Residue replacements in an antibody Fv against a Vibrio DUF2492 family protein

The target was a DUF2492 family protein from an unclassified Vibrio, possibly a single domain of it.

Target sequence: MAQQIHGHTVLDILSENSLTREELKSYLTEKYGKDVLFHTCQSEGLDFDTLFDFFISKQKVSCVAGKFSSCAANKCAH

Starting Fv, numbered sequentially along each chain: VH: QVQLLESGAVLARPGTSVKISCKASGFTFTKYIYHWVKQRPGQGLEWIGGNFPAFGETMYDPKFQGRVTITADTSTSTVFMELSSLRSEDTAVYYCARNEYGRLGYWGQGTLVTVSS VL: DIQMTQSPSSLSASVGDRVTITCKASQDVGFLLSWYQQKPEKAPKSLIYYTAMLADGVPSRFSGSGSGTDYTLTISSLQPEDFATYYCLQLSFDSSTFGGGTKVEIK

Predicted starting complex, target first:
């Protein structure tokens, strides 16, 4: 099963919620299954941890006291 | 167990090149970003550049741009740094480090490069 | 290019003292500001990441704070094992910059 979720879905969740990394990972696992994969404009087949490392490195998310959030304007434009 | 094992010490002449390796084990190589950090004897830490294998992206400090090449080989779980046109100020310990979600949590043991005339 | 100005460059303090080390960035560096401890002949060790989060196994006497351009590492009660050099790091995709370091000597 090659179901992949666009990484913007993660940013959308964080645009409306402030979540720890573990809370976010647990939510995505519950909603999409433990084997969920993600894609971006540049890459595909990403697990959550690799996707999120990319978002951190590109500063698509911010963190206060271990809780992450984002602005929807940080989504990758095609 | 997480390990970053760097290649051995190098003695080099000015004007030549050196290539150091950093072999990762105990984790999935492509899940992380890898950085190279320089430290001259008695001096502070200096960022050289990094590689994100999952995205095929490489980044360099402008100070090293043009003299440094960072590559990764996913088949051997190894990241490399090559520094060309060696000078005496390149004498330093070179560390590789694994970026763990915005922090350098695991470091290699360091590779001493000595550039002598 | 981001410059990180770390101060002081060195200090001497007694066991039990409160020690404060600062880093000033030439521009806003976001939340990816981290602190490292290095002892002689050893690789650096992560202390603080995301400005204020303690790395695993780091004693609670260490704390980090700051935002924008001004960041601080505090050791609330200096211990003999805290003799080391401390570095801040701003980490970004395009480039990363270490501060110049602060050598902490125990009297």

Every structure and effect reported here was predicted by computer, not measured.

Design 1. The replacement was S to T at VL position 92, in CDR-L3, where serine grazed target S57 and Q59. The variant was predicted to bind about as tightly as the starting Fv, which remained the working design. Threonine packed against Q59, but its extra methyl group apparently added little.

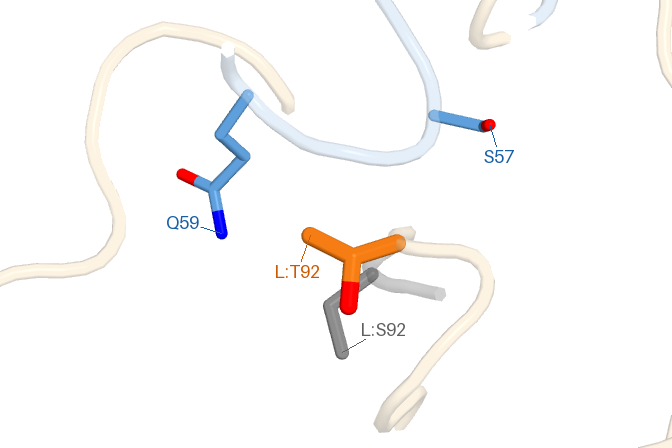
VL S to T at position 92 near target S57 and Q59, with the old side chain gray, the new one orange and target residues blue. Throughout, dashed lines are the polar contacts of just the one model drawn; the discussion ignores those that don't recur across predictions.

Design 2. In CDR-H2, A was changed to V at VH position 54. The alanine made a backbone hydrogen bond with target S43. The replacement lowered predicted affinity and was dropped. The complex could not be modelled with confidence, so the cause is uncertain, but a branched side chain may crowd this close approach to a target strand.

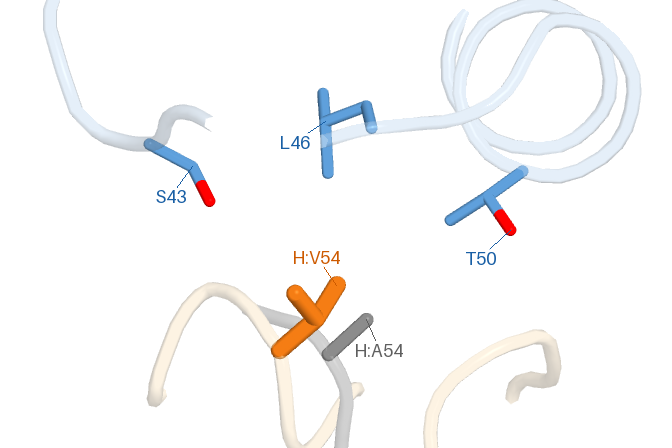
VH A to V at position 54, with target S43, L46 and T50.

Design 3. The replacement was Y to Q at VH position 101, in CDR-H3, where the ring lay against target R21, D49 and D53. The computed effect on binding was favorable, and this became the working design. Glutamine still packed on R21 and made a backbone hydrogen bond with D53. A flexible polar side chain may suit this charged patch better than a bulky ring.

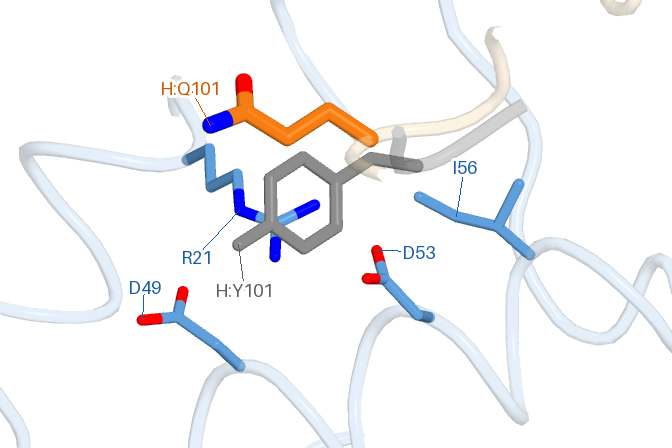
VH Y to Q at position 101, with target R21, D49, D53 and I56.

Design 4. Next came A to G at VH position 54, the alanine bonded through backbone to target S43. The modelled complex was less tightly bound than the working design, and the alanine stayed. The hydrogen bond survived, so the cost probably came from the missing methyl group or a floppier loop. With valine also disfavored, alanine seemed the best-fitting size.

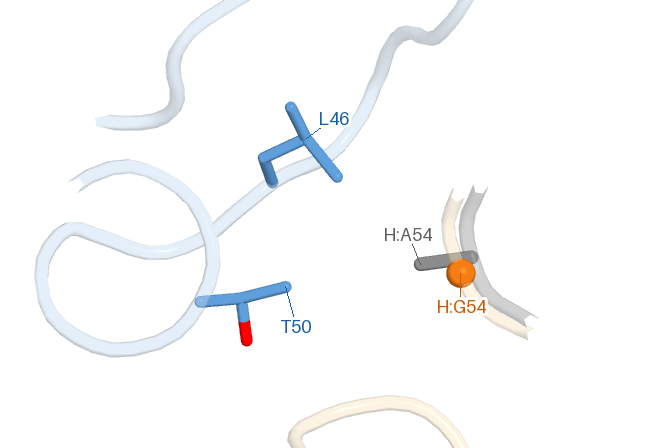
VH A to G at position 54, with target L46 and T50.

Design 5. In CDR-L1, L was changed to F at VL position 32, where leucine rested on target I56. This reduced predicted affinity and was not kept. Phenylalanine also packed on I56, and VL Y50 gained a hydrogen bond to target R21. Those contacts do not explain the loss, though a rigid ring may fit here less comfortably than leucine.

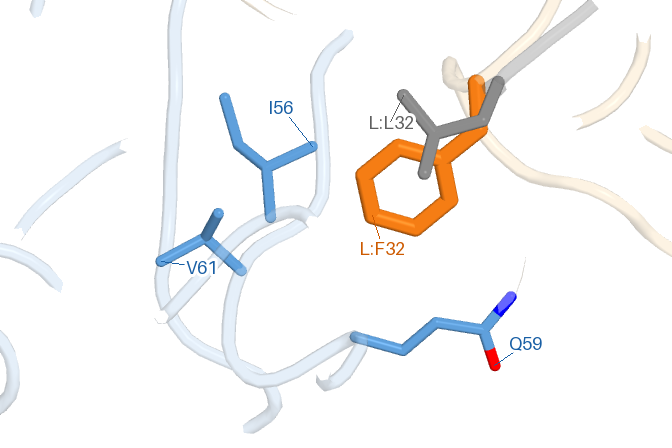
VL L to F at position 32, with target I56, Q59 and V61.

Design 6. The replacement was I to L at VH position 33, in CDR-H1, which only brushed target D53 and S57. The prediction was favorable, and leucine joined the working design. It brushed S57 alone, and VH Q101 lost its hydrogen bond with D53, so that bond was apparently dispensable. No new contact accounted for the gain, but moving the side chain's branch point may have eased local packing.

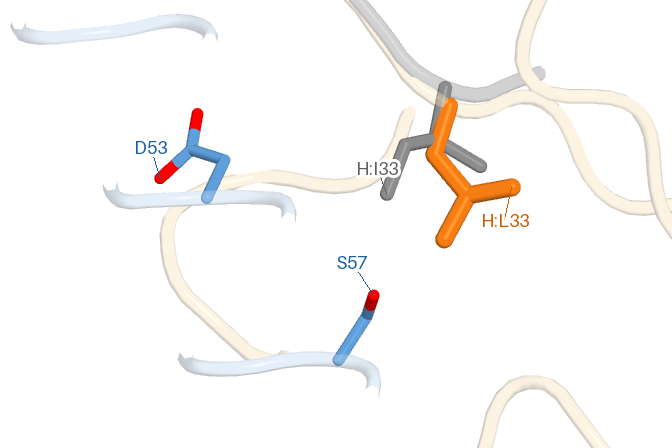
VH I to L at position 33, with target D53 and S57.

Design 7. In CDR-H2, F was changed to H at VH position 52, whose ring packed on T50, D53 and F54 of a target helix. The variant was predicted to bind less tightly than the working design and was set aside. Histidine made only glancing contact with T50 and F54. Its smaller, more polar ring probably covered this helix face poorly.

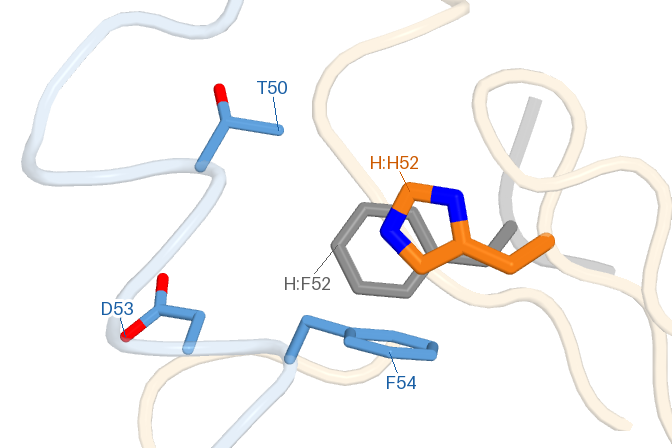
VH F to H at position 52, with target T50, D53 and F54.

Design 8. The replacement was L to Y at VL position 32, where leucine now touched target I56 and Q59. Predicted affinity fell sharply, and leucine was retained. Tyrosine kept both contacts and added a hydrogen bond to the backbone of target V61. Together with design 5, this suggested that the site accommodates aromatic rings poorly, even with an extra bond.

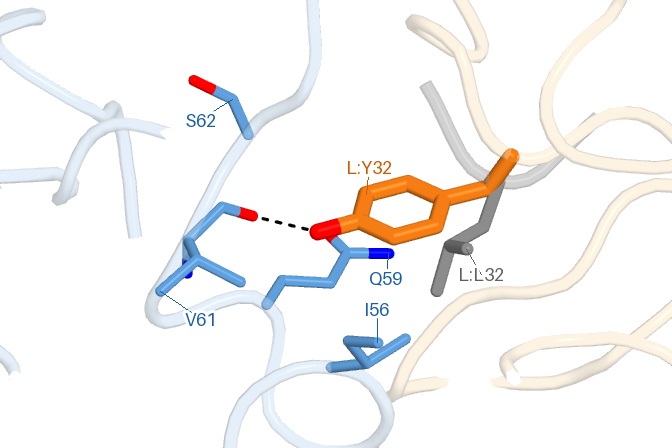
VL L to Y at position 32, with target I56, Q59, V61 and S62.

Design 9. In CDR-H3, G was changed to K at VH position 102, which lay just within reach of target I56. The computed effect was strongly unfavorable, and the working design was unchanged. No reliable binding arrangement emerged. A long, charged side chain may lack room beside hydrophobic I56, or the loop may need glycine's backbone freedom.

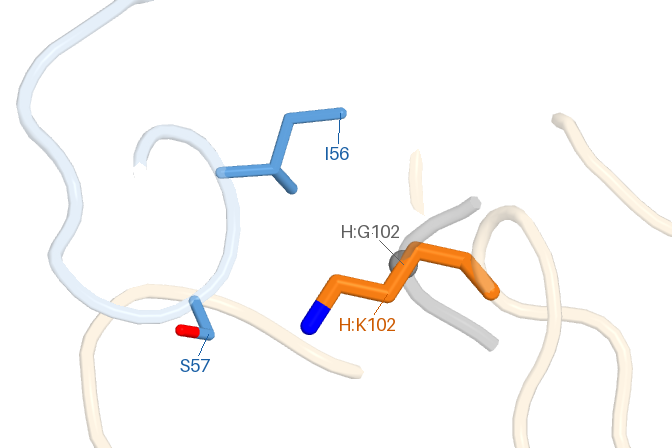
VH G to K at position 102, with target I56 and S57.

Design 10. The replacement was M to Y at VL position 53, in CDR-L2, which had no consistent target contact in the working design. The modelled complex was less tightly bound, so methionine stayed. Tyrosine packed on target A65 and G66 and hydrogen-bonded to the G66 backbone. These added contacts leave the decline unexplained.

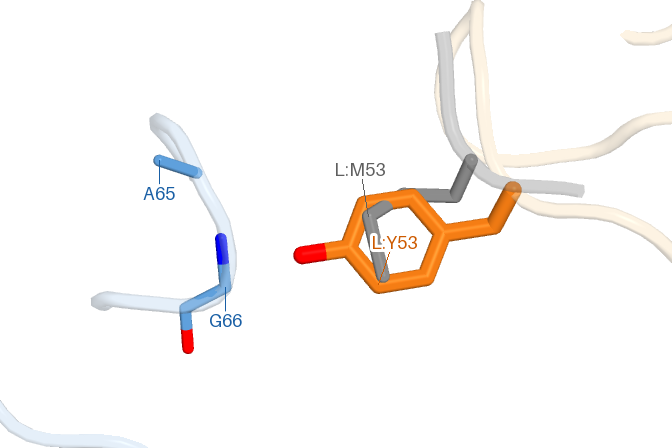
VL M to Y at position 53, with target A65 and G66.

Design 11. In CDR-L3, D was changed to E at VL position 94, where aspartate made no lasting contact with the target. This left predicted affinity about the same and was not carried forward. Glutamate found no steady partner either, although VH K31 gained packing against target D47. Lengthening the acid while keeping its charge seemed to matter little.

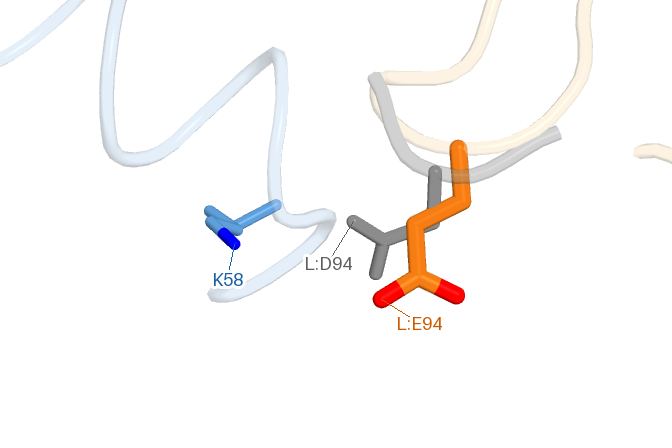
VL D to E at position 94, with target K58.

Design 12. Two replacements were combined: K to N at VH position 31, in CDR-H1, and A to G at VH position 54. The lysine formed a salt bridge with target D47, and the alanine had its backbone bond with S43. The prediction was strongly unfavorable, and neither was kept. Asparagine packed on and hydrogen-bonded to target T50 in place of the salt bridge. Glycine preserved the S43 bond, but VH E57 lost a hydrogen bond to target Q42. Glycine had already been costly alone, and losing the charge pair plausibly added to that, though asparagine was never tested separately.

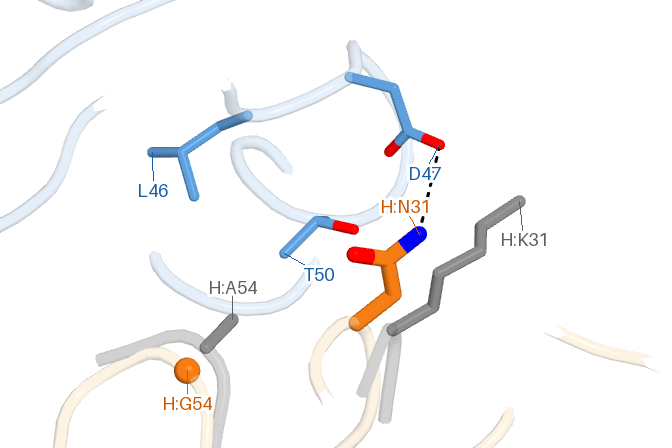
VH K to N at position 31 and A to G at position 54, with target L46, D47 and T50.

Design 13. This design paired F to Y at VH position 52 with F to Y at VL position 31, in CDR-L1. The VH ring packed on target T50, D53 and F54, and the VL ring on target S62, C63 and F68. The variant was predicted to bind far less tightly than the working design and was discarded. Its placement on the target was uncertain. Burying a hydroxyl group without a partner could be costly at either site, but the two effects could not be separated.

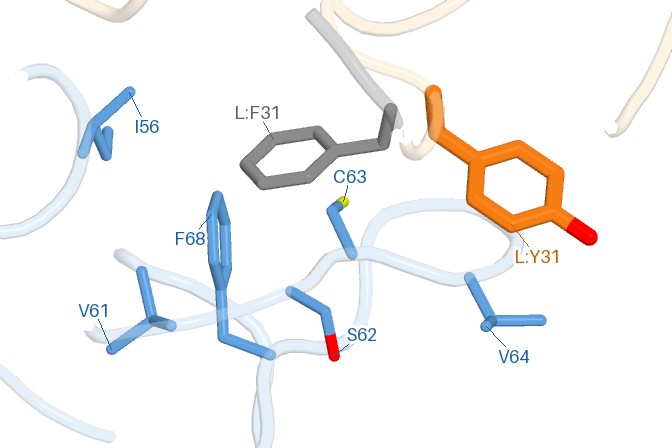
VL F to Y at position 31, with target I56, V61, S62, C63, V64 and F68.

Design 14. In CDR-L2, T was changed to A at VL position 51, which had no regular contact with the target. The replacement raised predicted affinity and entered the working design. Alanine also stayed clear of the target, but VL F31 gained packing on target I56. The effect was probably indirect, with the smaller side chain letting neighboring CDR-L1 settle more closely.

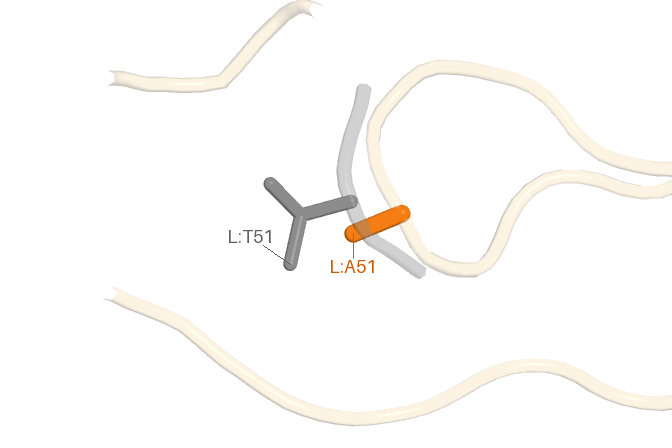
VL T to A at position 51, with no target residue near enough to be drawn.

Design 15. The replacements were F to L at VH position 29, in CDR-H1, and F to M at VL position 93, in CDR-L3. VH F29 had no persistent target contact, while VL F93 packed on target S57 and K58 and shared a main-chain hydrogen bond with S57. The computed effect was favorable, and both were carried forward. Methionine kept that bond and the K58 packing, leucine stayed off the target, and VH K31 gained a backbone hydrogen bond with target T50. Leucine may have shifted CDR-H1, or methionine may have fitted K58 better, but neither was tested alone.

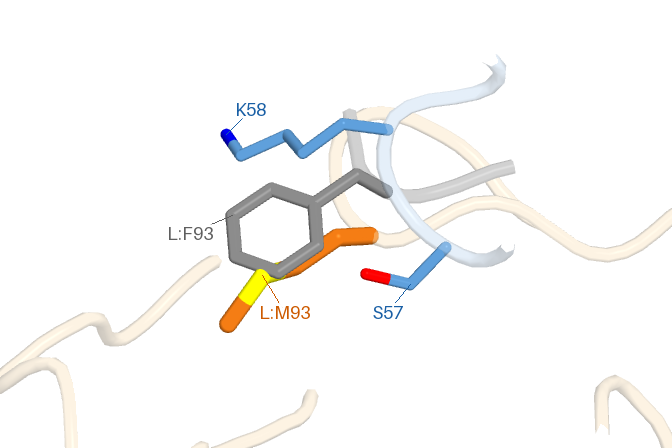
VL F to M at position 93, with target S57 and K58.

Design 16. In CDR-H2, F was changed to L at VH position 55, whose ring spanned target S43, L46 and F54. The modelled complex was far less tightly bound than the working design, and phenylalanine stayed. Leucine reached only F54, and VH F52 lost its packing on target D53. The smaller side chain probably underfilled this largely hydrophobic patch and unsettled the neighboring ring.

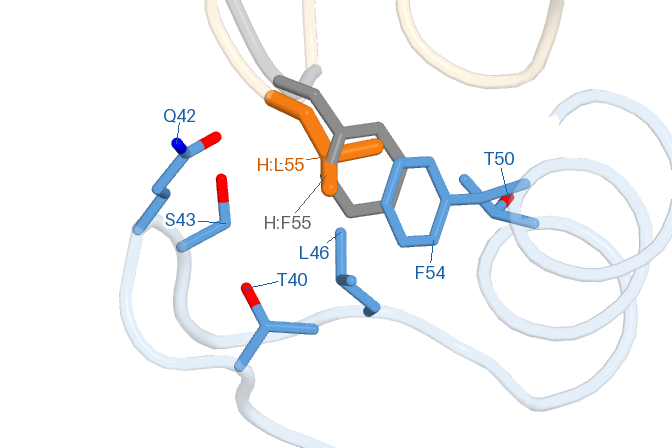
VH F to L at position 55, with target T40, Q42, S43, L46, T50 and F54.

Design 15 was the best overall, with a confidently modelled interface and far stronger predicted binding than the starting Fv. It carried L29, L33 and Q101 in VH, and A51 and M93 in VL.

Final sequences: VH: QVQLLESGAVLARPGTSVKISCKASGFTLTKYLYHWVKQRPGQGLEWIGGNFPAFGETMYDPKFQGRVTITADTSTSTVFMELSSLRSEDTAVYYCARNEQGRLGYWGQGTLVTVSS VL: DIQMTQSPSSLSASVGDRVTITCKASQDVGFLLSWYQQKPEKAPKSLIYYAAMLADGVPSRFSGSGSGTDYTLTISSLQPEDFATYYCLQLSMDSSTFGGGTKVEIK

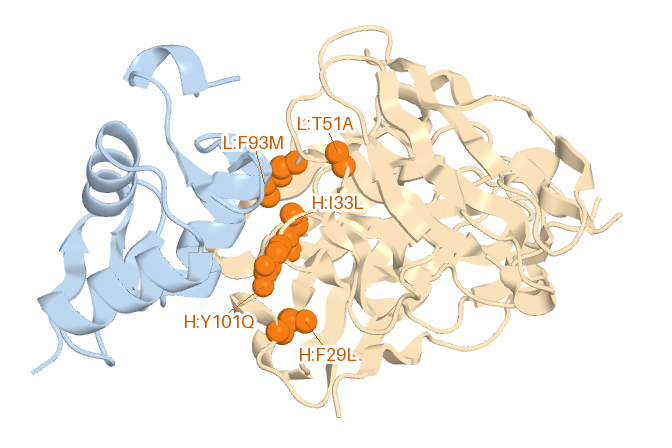
The whole final complex, with the target pale blue, the Fv pale orange and the side chains that differ from the start as orange spheres.

Against this target, the predictions favor phenylalanines at VH 52 and 55 to cover target F54 and its surroundings, with alanine at VH 54 beside target S43. In VL, the favored design rested F31 and Y50 on target C63 and F68, and aliphatic L32 on target I56 and Q59. Its polar anchors were VH K31 with target D47, VH E57 and VL D94 with target K58, and the main chain of VL 93 with target S57, though none was tested in isolation.

The predictions also favor glutamine over tyrosine at VH 101 beside target R21, leucine at VH 33 and alanine at VL 51. They argue against smaller or more polar substitutes for the two CDR-H2 rings, valine or glycine at VH 54, lysine in place of VH G102, aromatics at VL 32 and tyrosine at VL 53. Modest adjustments around the established contacts did more for predicted binding than larger side chains that added hydrogen bonds.